# Designing a nanobody against YoeB

The target is the putative mRNA interferase YoeB from Bacteroidota.

Target sequence: MIFEIDYTFEALEDIEKLKNTGNKVVLKKLFSLIQELKHHPETGTGKPERLKHYQQNTWSRRIDKKNRLVYLIDGTKIVVTILGAYGHYGDK

Starting nanobody, numbered sequentially along the chain: QVQLVESGGGLVQAGGSLRLSCAASGFPVSPNIMAWYRQAPGKQRELVAAIFRGGSQNYADFVKGRFTISRGNAKNTVYLQMNSLSVEDTAVYYCATLMPGPDDDLDLYWGQGTQVTVSS

The two are predicted to dock like this:
Amino acid sequence: MIFEIDYTFEALEDIEKLKNTGNKVVLKKLFSLIQELKHHPETGTGKPERLKHYQQNTWSRRIDKKNRLVYLIDGTKIVVTILGAYGHYGDK
Amino acid sequence: QVQLVESGGGLVQAGGSLRLSCAASGFPVSPNIMAWYRQAPGKQRELVAAIFRGGSQNYADFVKGRFTISRGNAKNTVYLQMNSLSVEDTAVYYCATLMPGPDDDLDLYWGQGTQVTVSS
């Protein structure tokens, strides 16, 4: 099963922030995580964790020490939506 | 091969309107994520508008209802209708899509940009 990847406006802004840091290691990790999400959104690298305080099926993975990838899994539509990719999304 | 070609920029008086076009090849604009960014001289590039896989549209706060992003699927083209333009909207406008690159990077694929100049 291959999930399609969608993004929110905030996620696109977060990706631009990451690109502006010039840190290619972070960008390569983000790309790798997104490729995993297409195939196995609940398992893999970055310590996948379901965020139970969200009503919807929302998960996080670690990009690096500073940044988390937060995403919503819709198993019915077979879509993963990236909600945030910069900082500790969902701490606030 | 992903390619994006922007057009429709030019000189316009403040309060005027302009419609930008982005012709895409190598992928269908629908249902892929399409966005417009802009960059003024000496400033960082900023997201202006995006249209997402579900068809929803979002805009930066500074747009304030003045711009509209849309897809023309028959022409594989994305548009940005810009109304009530002000001098602060002067920038190069770039069409972009988010595609995975083959070299282990997450890339926004960009067009060459089209210049929008708003005179007072």
């Amino acid at each position: 099963m291959i999930f399609e990847i969608d993004y929110t406006f905030e996620a696109l802004e977060d990706i631009e922030k990451l690109k502006n840091t010039g840190n290619k290691v972070v960008l390569k990790k983000l790309f790798s995580l997104i490729q995993e999400l297409k195939h196995h959104p609940e398992t893999g690298t970055g310590k996948p964790e379901r965020l139970k305080h969200y009503q919807q099926n929302t998960w996080s993975r670690r990009i690096d020490k500073k940044n988390r990838l937060v995403y919503l899994i819709d198993g019915t539509k077979i879509v993963v939506t990236i909600l945030g990719a910069y900082g500790h999304y969902g701490d606030k | 091969q992903v390619q994006l070609v922007e057009s429709g920029g030019g000189l316009v008086q403040a309060g005027g309107s302009l419609r930008l076009s982005c012709a895409a090849s190598g992928f269908p604009v629908s249902p892929n994520i399409m966005a417009w960014y802009r960059q003024a001289p000496g400033k960082q590039r900023e997201l202006v508008a995006a249209i997402f896989r579900g068809g929803s549209q979002n805009y930066a706060d500074f747009v304030k209802g003045r711009f509209t992003i849309s897809r023309g699927n028959a022409k594989n083209t994305v548009y940005l209708q810009m109304n009530s333009l002000s001098v602060e909207d002067t920038a190069v406008y770039y069409c972009a899509t988010l595609m995975p690159g083959p070299d282990d990077d997450l890339d926004l694929y960009w067009g060459q940009g089209t210049q929008v100049t708003v005179s007072s």

All structures and effects on binding are computed predictions, untested by experiment.

## The CDR3 loop

The first mutant changes binder glycine 101 to serine. In the starting design, our initial template, this CDR3 glycine makes no lasting contact with YoeB. The result is neutral in silico, and the template keeps glycine. Serine does not engage the target either, and new contacts from binder Tyr37 to target Glu16 and binder Ala60 to target Phe9 bring no evident benefit.

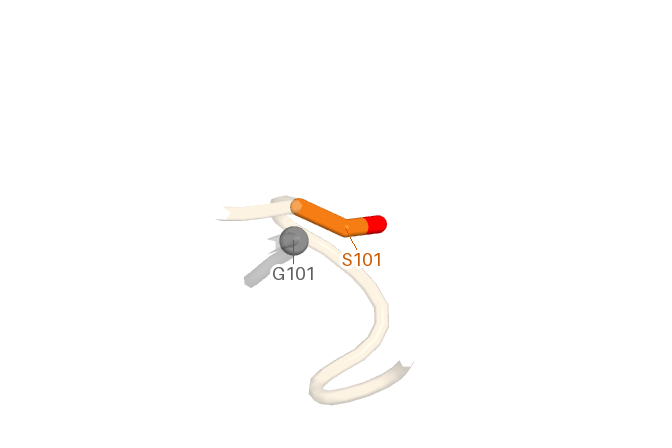
Binder glycine 101 to serine, with the old residue gray and the new one orange; target residues, blue in close-ups, are too distant to appear here. Each close-up shows one of several predicted models, with close polar atoms joined by dashes; only those that persist from model to model count as bonds in the text.

## The target strand around Asp6 and Tyr7

In CDR2, binder Phe52 lies against target Tyr7, Thr8, Phe9 and Leu12. Mutating phenylalanine 52 to glutamine gives a large predicted gain, and this mutant becomes the template. Gln52 hydrogen-bonds to target Asp6 and packs along Asp6, Tyr7 and Thr8, while binder Ile33 and Leu98 take over the contact with target Leu12. The likely advantage is that an amide can donate a hydrogen bond to the strand's carboxylate, which a phenyl ring cannot.

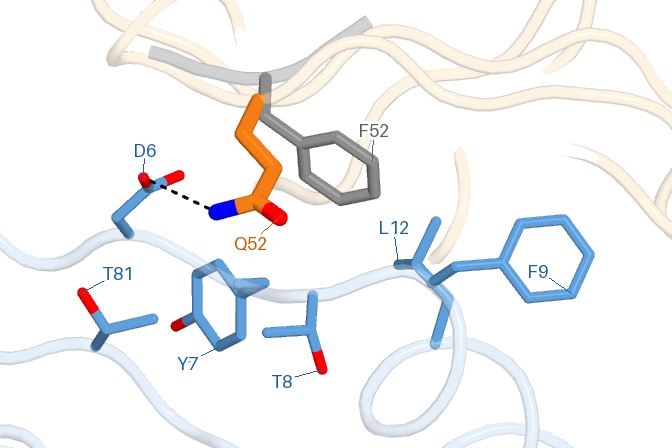
Binder phenylalanine 52 to glutamine, beside target Asp6, Tyr7, Thr8, Phe9 and Leu12.

The next mutant combines glutamine 52 to asparagine with leucine 98 to phenylalanine. Gln52 holds the bond to target Asp6, and Leu98 in CDR3 touches target Tyr7, Leu12 and Ile15. The pair underperforms the template by a wide margin in silico. Asn52 bonds to the backbone of target Tyr7 instead of Asp6, and Phe98 loses contact with Tyr7. The shorter amide, the bulkier ring or both could be responsible.

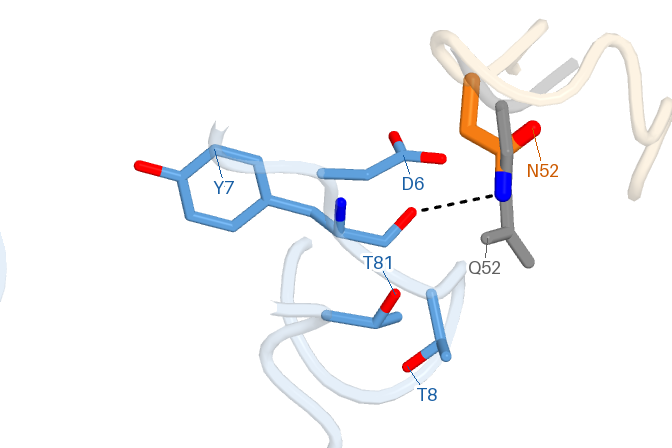
Binder glutamine 52 to asparagine, near target Asp6, Tyr7 and Thr8.

## CDR3 and the target's helical surface

Binder aspartate 103 to proline alters a residue that only grazes target Lys28. The mutation is computed to be unfavorable. Pro103 finds no stable partner, and neighboring contacts disappear, including binder Pro100 with target Phe31 and binder Leu106 with target Tyr7. Proline restricts the backbone, so it may disturb the way the loop presents its other residues.

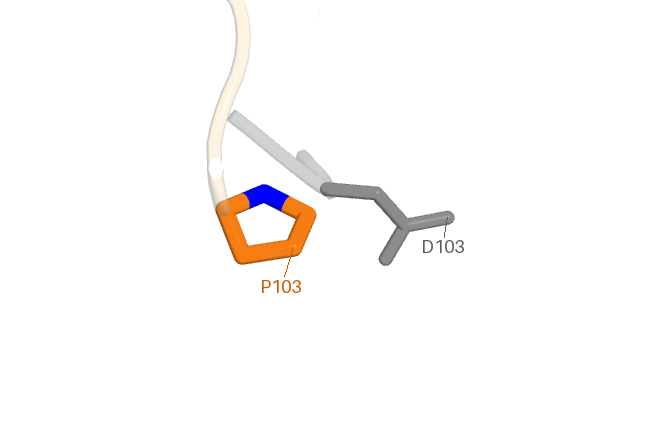
Binder aspartate 103 to proline, with no target residue near enough to draw.

## CDR1 and CDR2 along the strand

Binder Ile33, in CDR1, rests on target Tyr7 and Leu12. Changing isoleucine 33 to methionine brings a predicted loss. Met33 keeps Leu12 but gives up Tyr7, and binder Leu98 loses target Ile15. A flexible, unbranched chain probably fills this space less well than compact isoleucine.

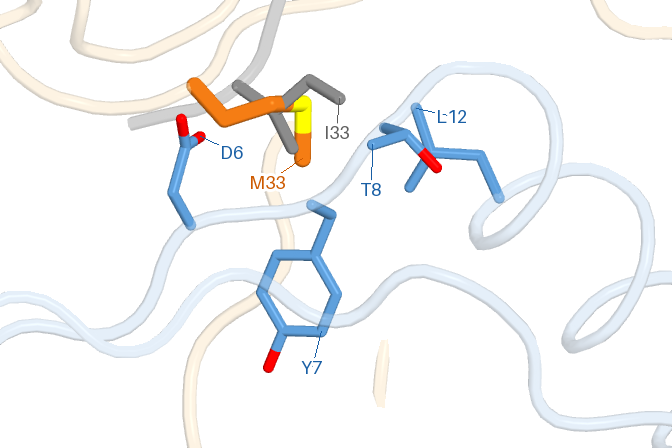
Binder isoleucine 33 to methionine, facing target Tyr7 and Leu12.

Glycine 54 to tyrosine places a ring at a CDR2 position that has only marginal contact with target Asp6. This mutant underperforms in silico. Tyr54 does reach target Val79, so an added contact is not necessarily an improvement. The loop may depend on glycine's small size or backbone freedom.

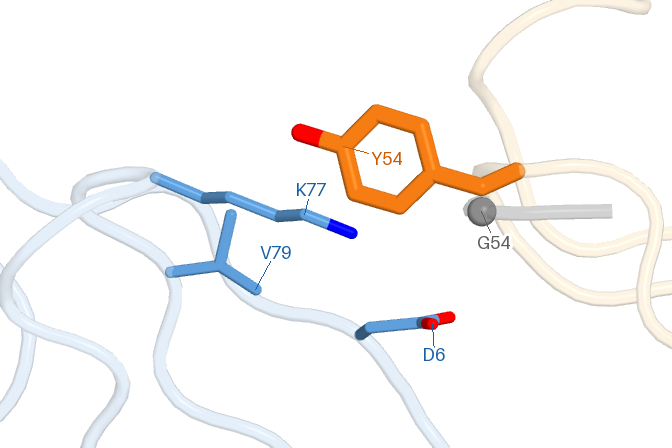
Binder glycine 54 to tyrosine, with target Asp6, Lys77 and Val79.

Binder glutamine 52 to aspartate replaces the amide that bonds to target Asp6 and lies along Tyr7 and Thr8. The predicted loss is large. Asp52 still touches Asp6, but the hydrogen bond and the other packing are gone. Two negative charges now sit close together and probably repel.

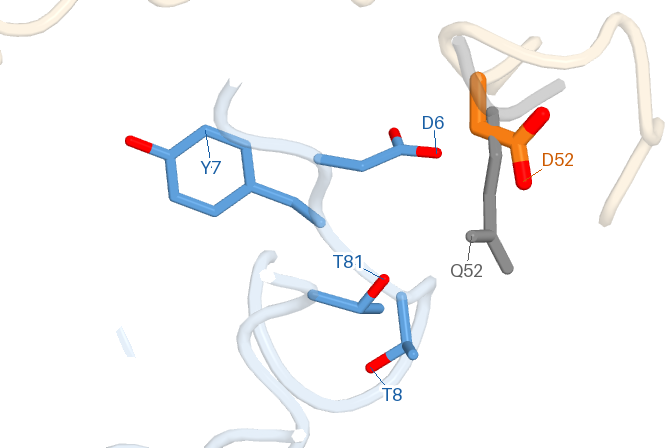
Binder glutamine 52 to aspartate, next to target Asp6, Tyr7 and Thr8.

Two CDR2 mutations come together next, glycine 54 to arginine and tyrosine 59 to phenylalanine. The original residues just brush target Asp6 and Phe9, respectively. The combination is computed to be strongly unfavorable. Arg54 packs against target Glu4 and Phe59 stays peripheral, while binder Gln52 trades its bond to target Asp6 for one to the Tyr7 backbone and loses packing. A side chain at 54 may shift the loop, though the two mutations cannot be separated here.

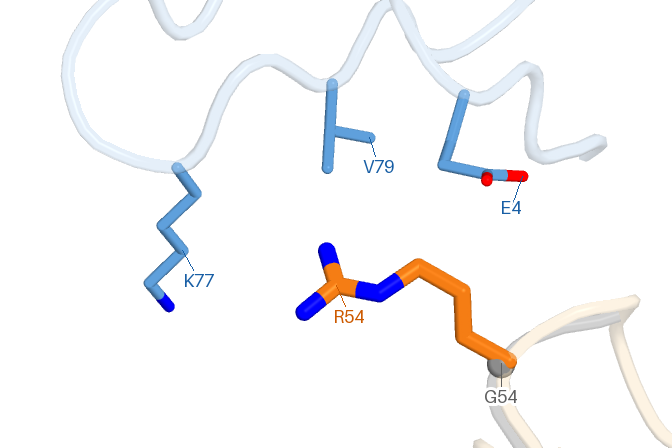
Binder glycine 54 to arginine near target Glu4, Lys77 and Val79, with the old binder superimposed on the new pose.

## The hydrophobic patch around target Phe9 and Leu12

Binder alanine 50 to phenylalanine is paired with leucine 98 to glutamate. Ala50 in CDR2 lightly touches target Phe9 and Leu12, while Leu98 covers Tyr7, Leu12 and Ile15. A large predicted loss follows. The mutant cannot be placed reliably on YoeB, so its contacts are unknown. Crowding at 50 and a charge on a nonpolar patch at 98 are both plausible causes.

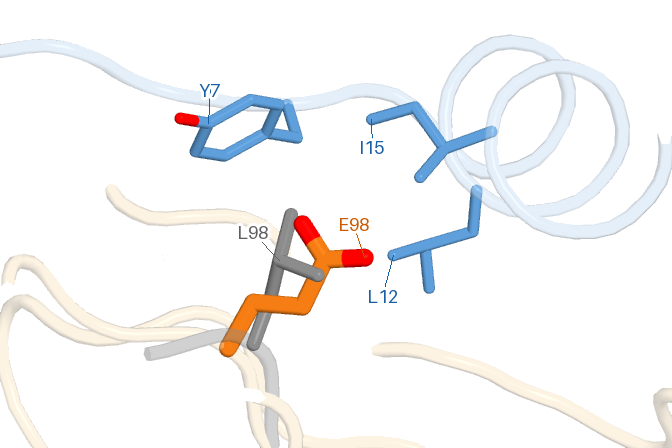
Binder leucine 98 to glutamate, with the mutant laid onto the template's pose beside target Tyr7, Leu12 and Ile15.

Another mutant joins glutamine 52 to tyrosine with asparagine 58 to methionine. In the template, Gln52 bonds to target Asp6 and Asn58 leans on target Phe9. The mutant falls far below the template in silico. Its binding orientation is uncertain, leaving no contacts to interpret. Losing the amide at 52 may matter, but Met58 could also contribute.

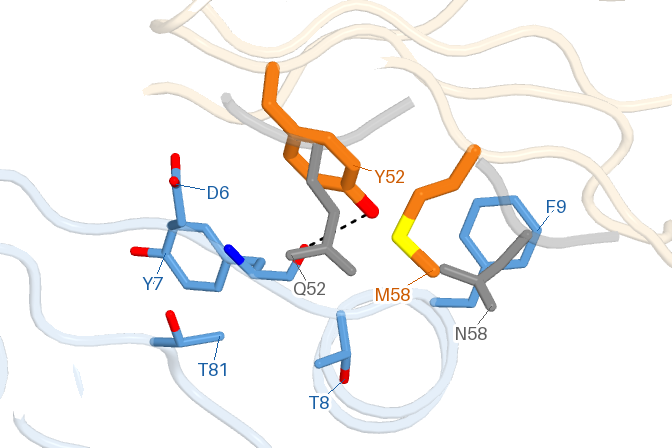
Binder glutamine 52 to tyrosine and asparagine 58 to methionine, with target Asp6, Tyr7, Thr8 and Phe9.

Binder isoleucine 33 to leucine moves a methyl branch in the side chain that meets target Tyr7 and Leu12. The change is computed to be unfavorable. Leu33 keeps both partners, but binder Gln52 loses target Thr8 and binder Leu106 loses target Tyr7. Taken with the methionine mutant, this suggests that isoleucine's shape matters beyond its hydrophobicity.

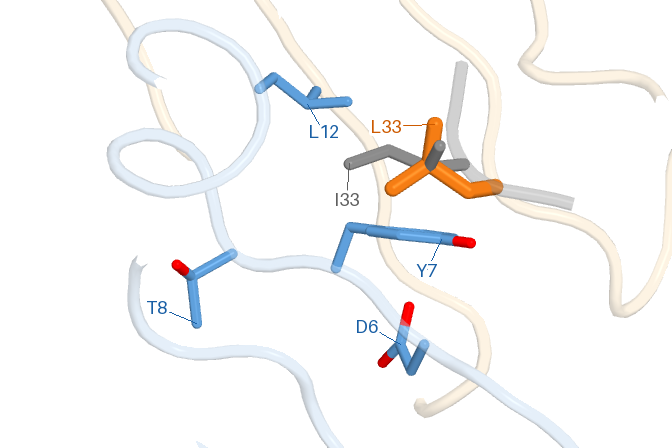
Binder isoleucine 33 to leucine, beside target Tyr7, Thr8 and Leu12.

## The acidic edge at target Glu4

Binder Arg53, in CDR2, packs against target Glu4 and Asp6, with a salt bridge to the first and a backbone hydrogen bond to the second. Mutating arginine 53 to lysine produces a large predicted loss. Lys53 retains only the packing on Glu4. Positive charge alone seems insufficient, and the reach and broad guanidinium group of arginine are probably what suit this site.

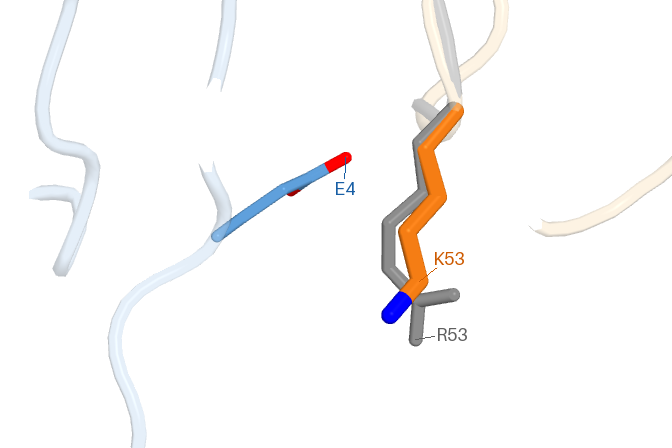
Binder arginine 53 to lysine at target Glu4, with the old binder superimposed on the new pose.

## Between target Tyr7 and Ile15

Binder leucine 98 to phenylalanine now appears alone, replacing the side chain that sits on target Tyr7, Leu12 and Ile15. It underperforms severely in silico. No dependable model of the complex emerges, but the rigid ring may be too bulky for the site. This mutation could thus account for the earlier loss alongside Asn52, which leaves the effect of that asparagine unresolved.

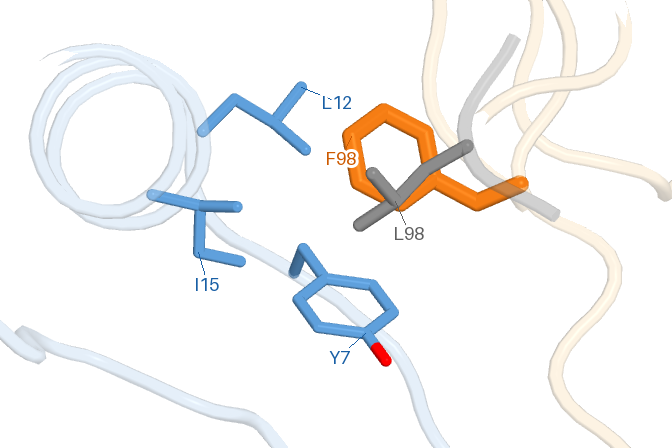
Binder leucine 98 to phenylalanine, with target Tyr7, Leu12 and Ile15.

## The charged rim and target Phe31

Proline 31 to arginine in CDR1 comes with aspartate 107 to glutamate in CDR3. Pro31 has no consistent target partner, and Asp107 forms a salt bridge with target Lys19. The pair greatly outperforms the template in silico and is carried forward. Arg31 adds a salt bridge to target Glu4, Glu107 preserves the one to Lys19, and binder Gly54 gains a backbone hydrogen bond to target Asp6. Better charge pairing is a likely reason, although neither mutation is tested alone.

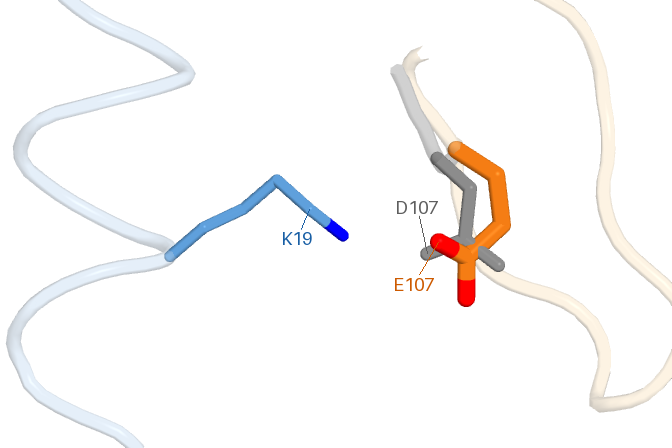
Binder aspartate 107 to glutamate, opposite target Lys19.

On this new template, proline 100 to alanine changes a CDR3 residue that rests against target Phe31. Predicted binding is essentially unchanged, and proline stays. Ala100 makes the same contact, which suggests that the proline ring is dispensable.

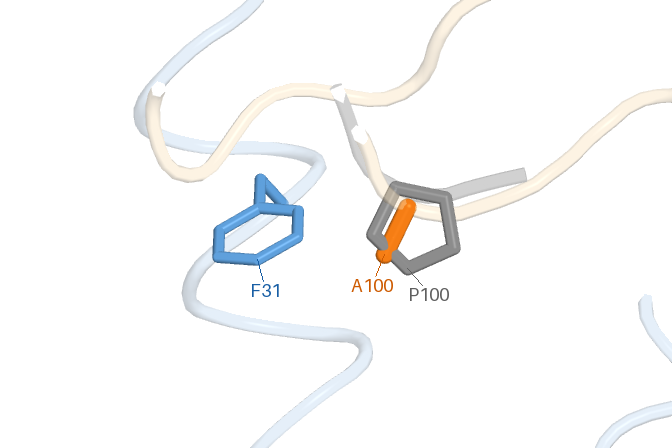
Binder proline 100 to alanine, beside target Phe31.

Binder aspartate 104 to glycine is combined with aspartate 105 to glutamate. Asp104 lies on target Phe31, while Asp105 skims target Lys19 and Phe31. The computed effect is neutral, so the template is kept. Glu105 forms salt bridges with target Lys19 and Lys24 and touches Leu27, whereas Gly104 makes only faint contacts. Lost packing may offset the new bridges, or these may be worth little when exposed to water.

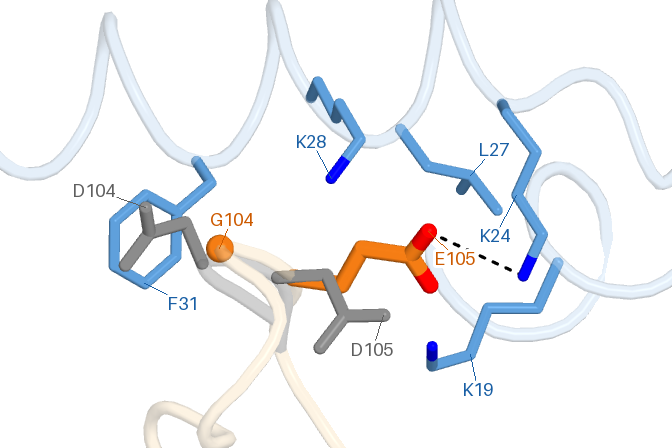
Binder aspartate 104 to glycine and aspartate 105 to glutamate, among target Lys19, Lys24, Leu27, Lys28 and Phe31.

## The whole interface

The best design carries phenylalanine 52 to glutamine, proline 31 to arginine and aspartate 107 to glutamate. It shows a large predicted gain over the start, and its interface is modeled with confidence.

Final sequence: QVQLVESGGGLVQAGGSLRLSCAASGFPVSRNIMAWYRQAPGKQRELVAAIQRGGSQNYADFVKGRFTISRGNAKNTVYLQMNSLSVEDTAVYYCATLMPGPDDDLELYWGQGTQVTVSS

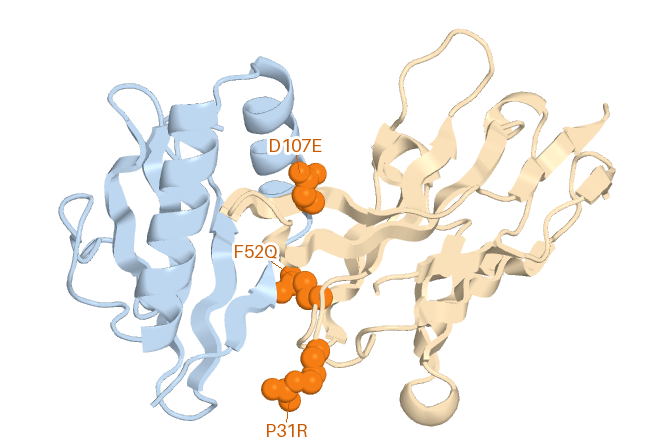
The final complex, with YoeB pale blue, the nanobody pale orange and the side chains that differ from the start as orange spheres.

The predictions favor a binder that meets YoeB's acidic strand with hydrogen-bond donors and positive charge. Binder Gln52 bonds to target Asp6, Arg53 spans target Glu4 and Asp6, and Gly54 contributes through its backbone. The hydrophobic patch of target Tyr7, Leu12 and Ile15 is best served by binder isoleucine at 33 and leucine at 98, while binder Leu47 and Asn58 cover target Phe9. At the rim, binder Arg31 and Glu107 are favored as a pair, facing target Glu4 and Lys19, and framework Tyr37 and Arg45 engage target Glu16.

The same predictions argue against a negative charge at binder position 52, bulk at 54, an aromatic ring at 98 and proline at 103. Even the conservative choices of lysine at 53 and leucine at 33 are disfavored. Positions 100, 101, 104 and 105 tolerate the mutations tried, with no predicted gain.